The target is a SAM domain-containing protein from Neopterygii, a group of ray-finned fishes. The sequence used may cover just one domain, and the binder is a nanobody (VHH).

Target sequence: MSLPKRVSLWTVVDVFDWVKEQYPNQKSVLQVAIFKHDISGRALLRMGEHQLERMGVEVEHLQEILLDILLLRVQEELENLNDIFSECFSS

Starting nanobody sequence: EVKLVESGGGLVQPGGSLRLSCAASGFTSGDNVDGWYRQTPGKQRDLVADIDYSGYTLYGDSVKGRFTISRDNTKNTVYLQMNSLKPEDTAVYYCARRNIFDGPRPAYWGQGTQVTVSS

Computed backbone of the complex, before any changes:
């Protein structure tokens, strides 16, 4: 198992790949918007309902994507906390 | 149109604390990301921390755990609480505003405020 890359370090390509894997039936609108706006992991973590609507996400998919972004935010915070623990106990 | 005014810089001893403020005026948007950047002579401006209108924050690696960014949307003001300051934190600190959809480079900058950490 390789060490997971934290979301805040995701490049635009990494975000694109995540979108393809997470929403295989989603139309290319979201995929195109990722490159159009240079949406990196840091930008993805900031996406809310307003931002997703402006990217062309249909109303019926908003809640699912918002939840998934919330989970990414939680994942990032857990990795921040894990880094703090590792530094404290390693030194 | 958009104006950013920094305050709170100064001279502080290592280990000390400072709180910077950035008052924004003019047009506001839910897509704004406001933040702090710092620059030492001869170097590029580096992201210190930023915050969006939802309150989500991101920090540069060298300041995580020591600096805290926050926002008061009713006052359109962004704060940077800087604790455990080190000499390498010495820089001019700039408040800046970007839009999520216009790329990573801020369109609006304040004039900067000097922070000096020296014994």
């Amino acid at each position: 198992m390789s060490l997971p890359k934290r979301v805040s370090l995701w490049t635009v390509v990494d975000v694109f790949d995540w979108v393809k894997e997470q929403y295989p039936n989603q139309k290319s609108v979201l995929q195109v918007a990722i490159f159009k706006h240079d949406i990196s992991g840091r930008a993805l973590l900031r996406m809310g309902e307003h931002q997703l609507e402006r990217m062309g996400v249909e109303v019926e998919h908003l809640q699912e994507i918002l939840l998934d972004i919330l989970l990414l935010r939680v994942q990032e915070e857990l990795e921040n906390l894990n880094d703090i623990f590792s530094e404290c106990f390693s030194s | 149109e958009v104006k950013l005014v920094e305050s709170g810089g100064g001279l502080v001893q290592p280990g000390g604390s400072l709180r910077l403020s950035c008052a924004a005026s003019g047009f506001t948007s839910g897509d704004n990301v406001d933040g702090w950047y710092r620059q030492t002579p001869g170097k590029q401006r580096d992201l210190v921390a930023d915050i969006d209108y939802s309150g989500y924050t991101l920090y540069g690696d060298s300041v995580k755990g020591r600096f805290t960014i926050s926002r008061d949307n009713t006052k359109n003001t962004v704060y940077l609480q800087m604790n455990s300051l080190k000499p390498e934190d010495t820089a001019v600190y700039y408040c800046a505003r970007r839009n999520i959809f216009d790329g990573p480079r801020p369109a609006y900058w304040g004039q900067g405020t000097q922070v000096t950490v020296s014994s």

The site is mostly helical and lies mainly within target segments H37 to M55 and R73 to I84. Residues are numbered sequentially along each chain, not by an antibody scheme. Every swap is in the nanobody, and each variant is compared with the parent sequence, meaning the best design up to that point. All structures and changes in binding come from a computational model's assessment of each interface, and none is measured.

## Variant 1: F101Q

F101 lies in CDR3, and its contacts are unknown because the starting nanobody cannot be placed reliably on the target. Swapping it for glutamine is predicted to destabilize the complex. The variant's placement is also uncertain, so no structural cause can be given.

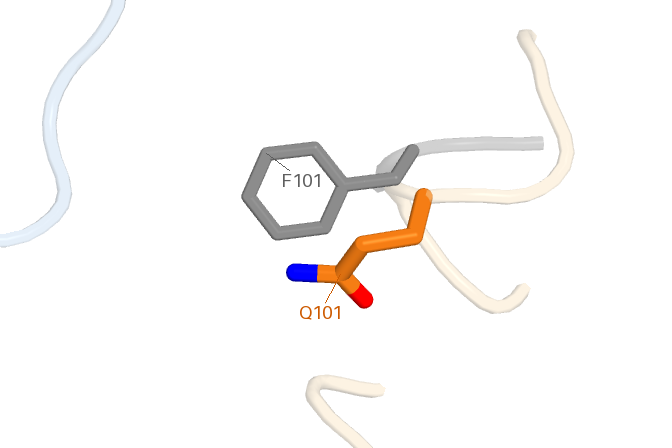
F101Q with the parent laid onto the variant's pose, old side chain gray and new one orange; target residues, blue in the close-ups, are too distant to appear here. Throughout, dashed lines are the polar contacts of just the one model drawn; the text goes by what most predictions agree on, which may be fewer bonds.

## Variant 2: D31L

Leucine replaces D31, a CDR1 residue with no assignable partners. The swap is predicted to destabilize the complex, and no dependable binding mode emerges to explain why.

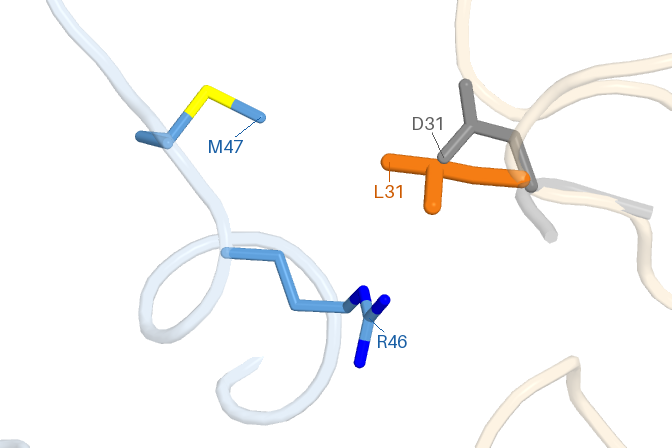
D31L with target R46 and M47, the parent laid onto the variant's pose.

## Variant 3: Y59E/F101Q

A glutamate at CDR2 position 59 accompanies the glutamine at 101, with neither original residue having defined contacts. Together they are predicted to destabilize the complex. The pose stays unresolved, and the share due to Y59E is unknown.

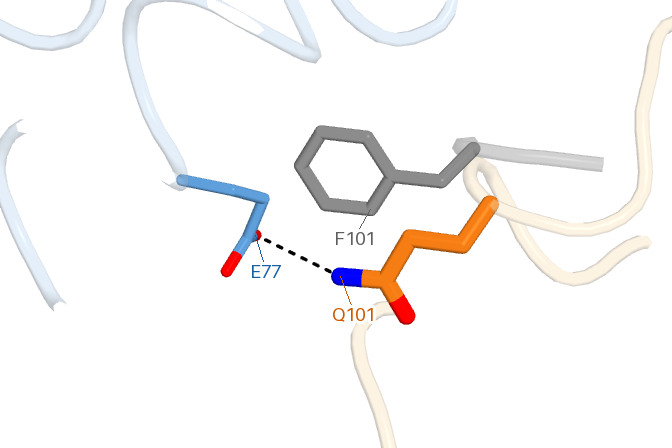
The F101Q swap with target E77, the parent superimposed on the variant's pose.

## Variant 4: D50L

This swap turns CDR2 residue D50, whose partners are likewise undefined, into leucine. The complex is predicted to be destabilized. The lost carboxylate may matter, but the geometry is too uncertain to say.

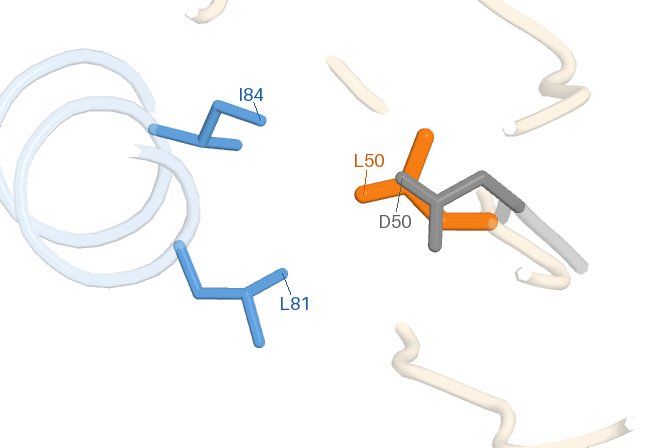
D50L with target L81 and I84, the parent laid onto the variant's pose.

## Variant 5: D52I

D52, another CDR2 aspartate without established contacts, becomes isoleucine. This is predicted to destabilize the complex, again with no trustworthy pose to interpret. The starting nanobody remains the parent sequence.

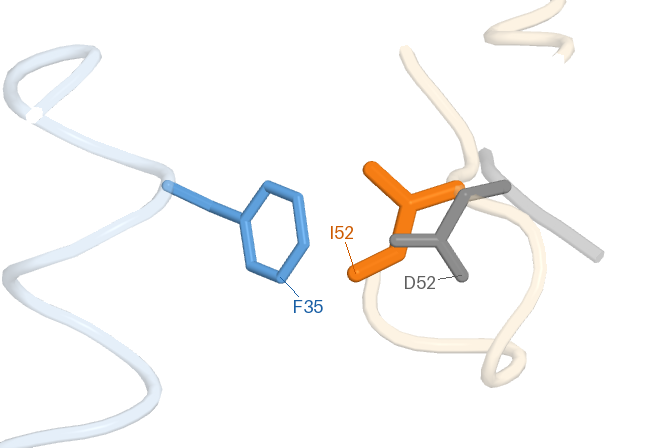
D52I with target F35, the parent superimposed on the variant's pose.

## Variant 6: G30R

Arginine replaces G30 of CDR1, which has no known contacts. The swap is predicted to stabilize the complex and enters the parent sequence. The nanobody now adopts a well-defined pose, with R30 resting against target H50 and its backbone hydrogen-bonded to target Q51. Gaining a side chain to pack with, or losing glycine's flexibility, may help settle the loop.

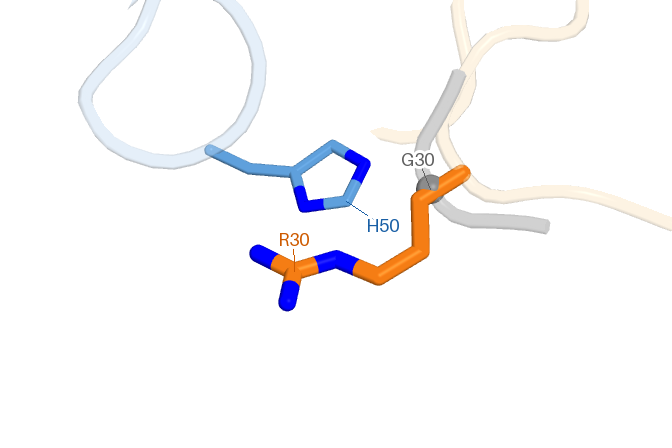
G30R beside target H50.

## Variant 7: F101Q

Glutamine is tried at 101 in the new parent sequence, where F101 nestles among target H37, I39, Q51, R54 and M55. It is predicted to destabilize the complex severely. The defined pose is lost, suggesting that the phenyl ring is a hydrophobic anchor that a polar amide cannot replace.

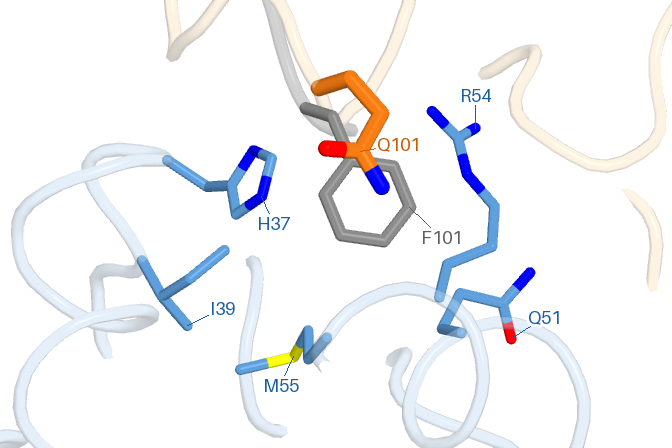
F101Q with target H37, I39, Q51, R54 and M55, the variant laid onto the parent's pose.

## Variant 8: V33E

V33 in CDR1, which packs against target R46, becomes glutamate. The prediction is a destabilized complex. E33 keeps the packing and forms a salt bridge with R46, and nanobody D50 gains a backbone hydrogen bond to the same arginine, so the contacts do not explain the loss. Stripping water from the new carboxylate may cost more than the ion pair returns.

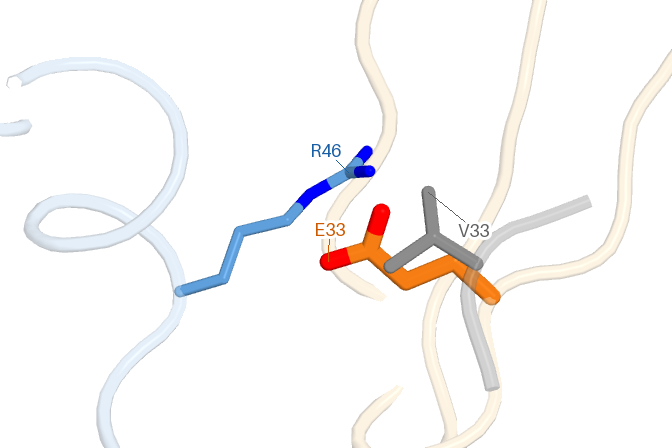
V33E beside target R46.

## Variant 9: T57A

Alanine replaces T57, a CDR2 residue that only grazes target R46. This is predicted to stabilize the complex and is carried forward. A57 makes no persistent contact with the target, so the benefit may be indirect, perhaps through the shape of the loop.

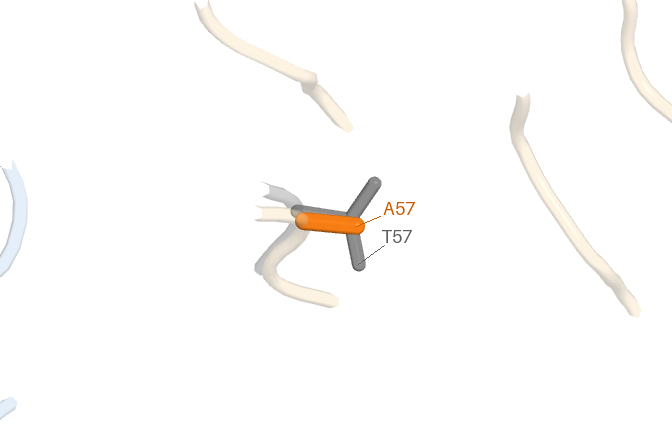
T57A, with no target residue near enough to be drawn.

## Variant 10: F101Y

Tyrosine adds a hydroxyl to F101, whose ring here contacts target H37, I39, M47, Q51, R54 and M55. A large destabilization of the complex is predicted. Y101 hydrogen-bonds to the backbone of Q51 but leaves I39 and M47, and the pose shifts. Nanobody R30 and D31 lose their hydrogen bonds to target Q51 and H50, respectively, and nanobody K64 loses its salt bridge to target D83. The patch apparently cannot accept the hydroxyl without displacing the binder.

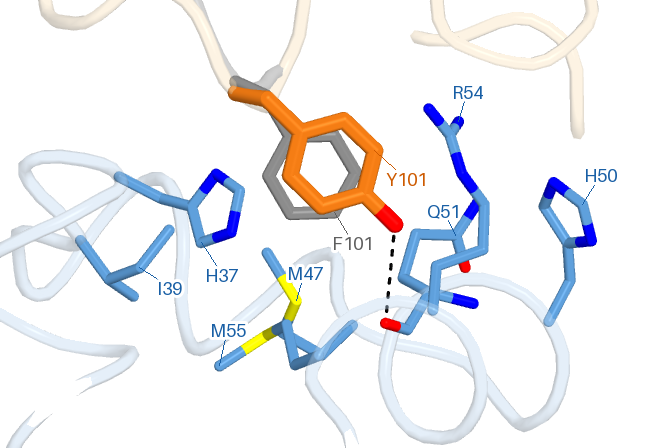
F101Y among target H37, I39, M47, H50, Q51, R54 and M55.

## Variant 11: F101L

The same phenylalanine, with the same neighbors, is swapped for leucine. This is predicted to destabilize the complex, though less than tyrosine does. L101 retains target H37, M47, R54 and M55 and adds a backbone hydrogen bond to H37, but no longer packs against I39 or Q51. A smaller nonpolar side chain probably fills the patch only in part.

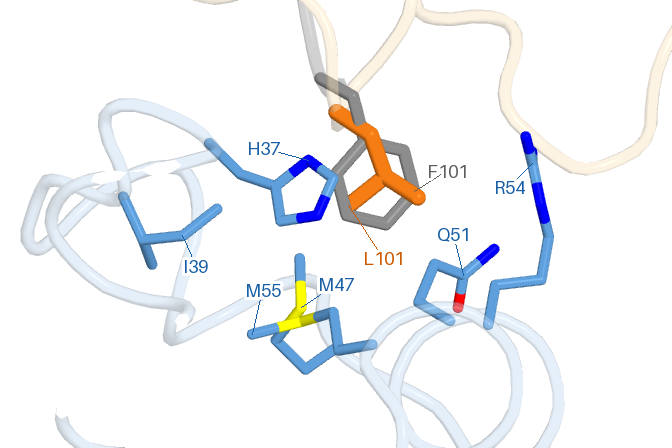
F101L among target H37, I39, M47, Q51, R54 and M55.

## Variant 12: S54N/L58M

Two CDR2 residues change: S54, which brushes target R73, and L58, which lies against target R42, L45 and R46. The pair is predicted to stabilize the complex, and both swaps join the parent sequence. N54 hydrogen-bonds to target Q51 and the backbone of target R46, while M58 keeps the leucine's partners. Nanobody Y56 gains a hydrogen bond to target E77, and nanobody R98 no longer sits close to target R42. Either the new polar contacts or a better fit of the flexible methionine could contribute.

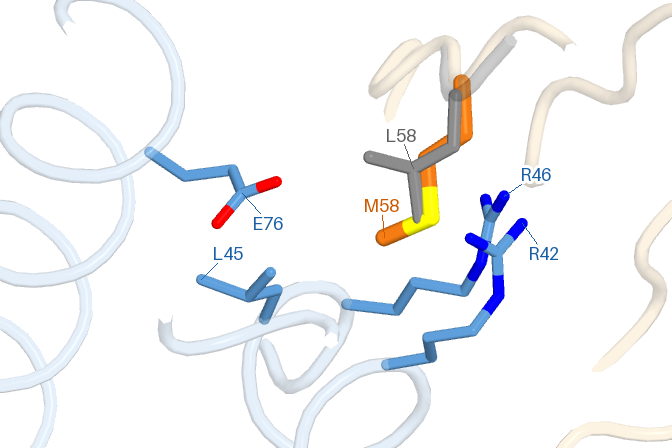
The L58M swap with target R42, L45, R46 and E76.

## Variant 13: R30E/M58F

Glutamate replaces R30, which contacts target H50 and Q51, and phenylalanine replaces M58, which contacts target R42, L45 and R46. The combination is predicted to destabilize the complex. Both new residues keep those partners, but the bond from nanobody Y56 to target E77 disappears. A rigid ring at 58 might disturb nearby Y56, although this variant alone cannot separate the swaps.

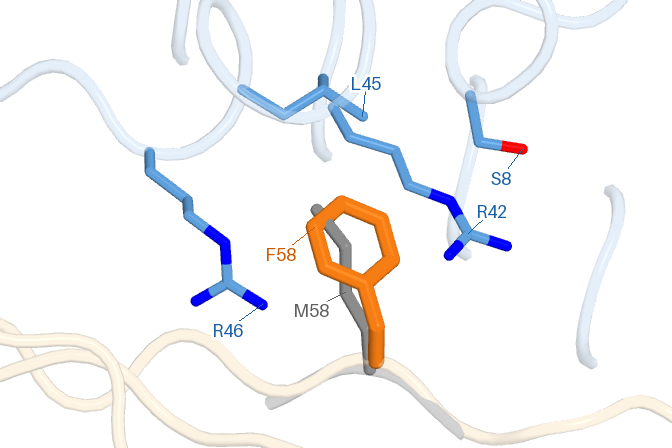
The M58F swap with target S8, R42, L45 and R46.

## Variant 14: M58L

M58, packed against target R42, L45 and R46, returns to leucine while N54 stays. The reversal is predicted to destabilize the complex. L58 does not reach L45, nanobody Y56 loses its bond to target E77, and nanobody R98 again approaches target R42. Methionine therefore contributes in its own right, probably because its unbranched chain adapts to this surface.

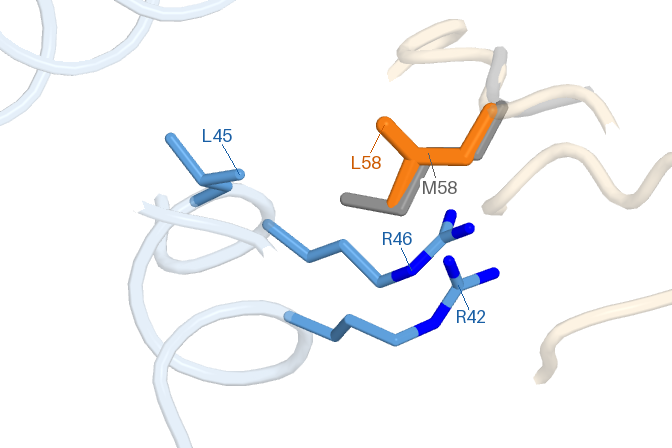
M58L with target R42, L45 and R46.

## Variant 15: R98Y

Tyrosine takes the place of R98, a CDR3 arginine lying near target R46. The complex is predicted to be stabilized, and the swap is kept. Y98 touches R46 only lightly, so relief of repulsion between positive charges is a likelier cause than new packing.

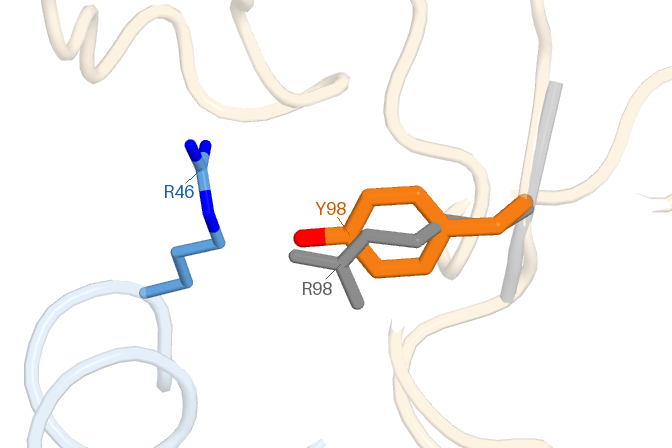
R98Y beside target R46.

## Variant 16: R30E

R30, which rests on target H50 and bonds through its backbone to target Q51, now becomes glutamate with no other swap. Predicted stability is essentially unchanged, and the parent sequence keeps arginine. E30 makes the same contacts, suggesting that charge matters little here and that M58F was the more likely liability in variant 13.

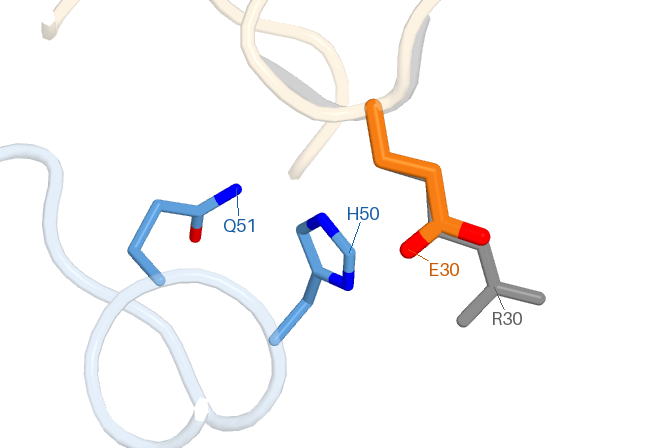
R30E with target H50 and Q51.

## Variant 17: D50E/I51W

In CDR2, glutamate replaces D50, which forms salt bridges with target R42 and R46, and tryptophan replaces I51, which scarcely meets R46. These swaps are predicted to destabilize the complex. E50 keeps the salt bridges, W51 remains marginal, and nanobody D31 gains a hydrogen bond to target H50, so the contacts offer no explanation. Either larger side chain might strain the loop.

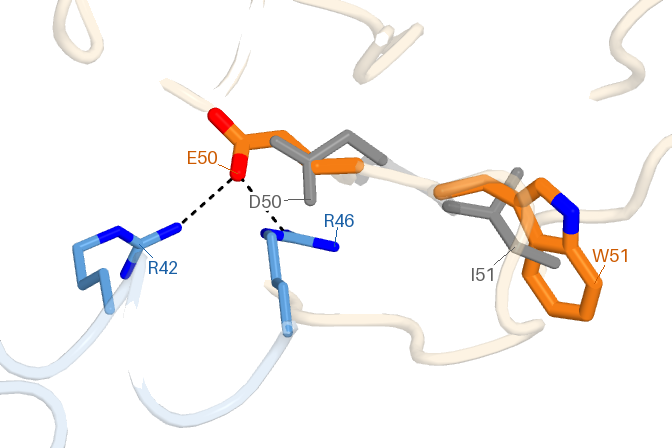
D50E/I51W with target R42 and R46.

## The best design and what the target favors

Variant 15 ranks highest. It carries G30R/S54N/T57A/L58M/R98Y and is predicted to form a far more stable complex than the starting nanobody, with a confidently modelled interface.

Final sequence: EVKLVESGGGLVQPGGSLRLSCAASGFTSRDNVDGWYRQTPGKQRDLVADIDYNGYAMYGDSVKGRFTISRDNTKNTVYLQMNSLKPEDTAVYYCARYNIFDGPRPAYWGQGTQVTVSS

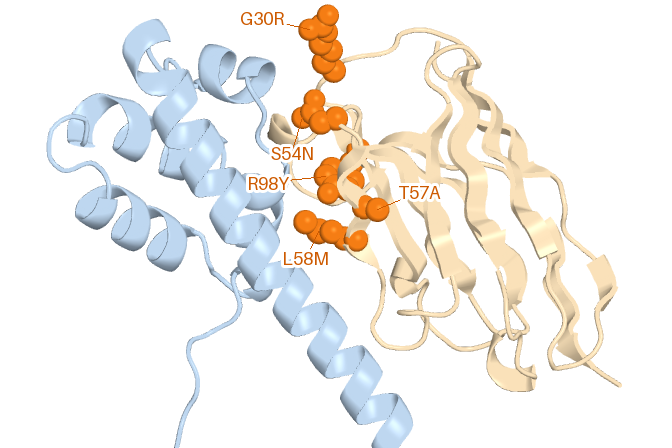
The whole final complex, with the target pale blue, the nanobody pale orange and side chains that differ from the start as orange spheres.

The predictions favor phenylalanine at nanobody position 101, set against target H37, I39, Q51, R54 and M55. Leucine is a poorer substitute, and the more polar glutamine and tyrosine are much poorer.

Around target R42 and R46, they favor a mixture of acidic and nonpolar side chains. Nanobody D50 pairs with both arginines and D52 with R46, while V33 and M58 supply packing. Methionine is preferred to leucine at 58, and probably to phenylalanine. Neutral tyrosine is preferred to arginine at 98, yet an extra acid at 33 is disfavored despite its salt bridge. Alanine suits 57 better than threonine, and enlarging 50 and 51 together is best avoided.

Position 30 appears to need a side chain that can lie against target H50, with either charge accepted. Polar contacts, whose individual worth is not established, complete the modelled interface: nanobody D31 with target Q51 and R54, nanobody N54 with target R46 and Q51, nanobody Y56 with target E77, and framework K64 with target N80 and D83.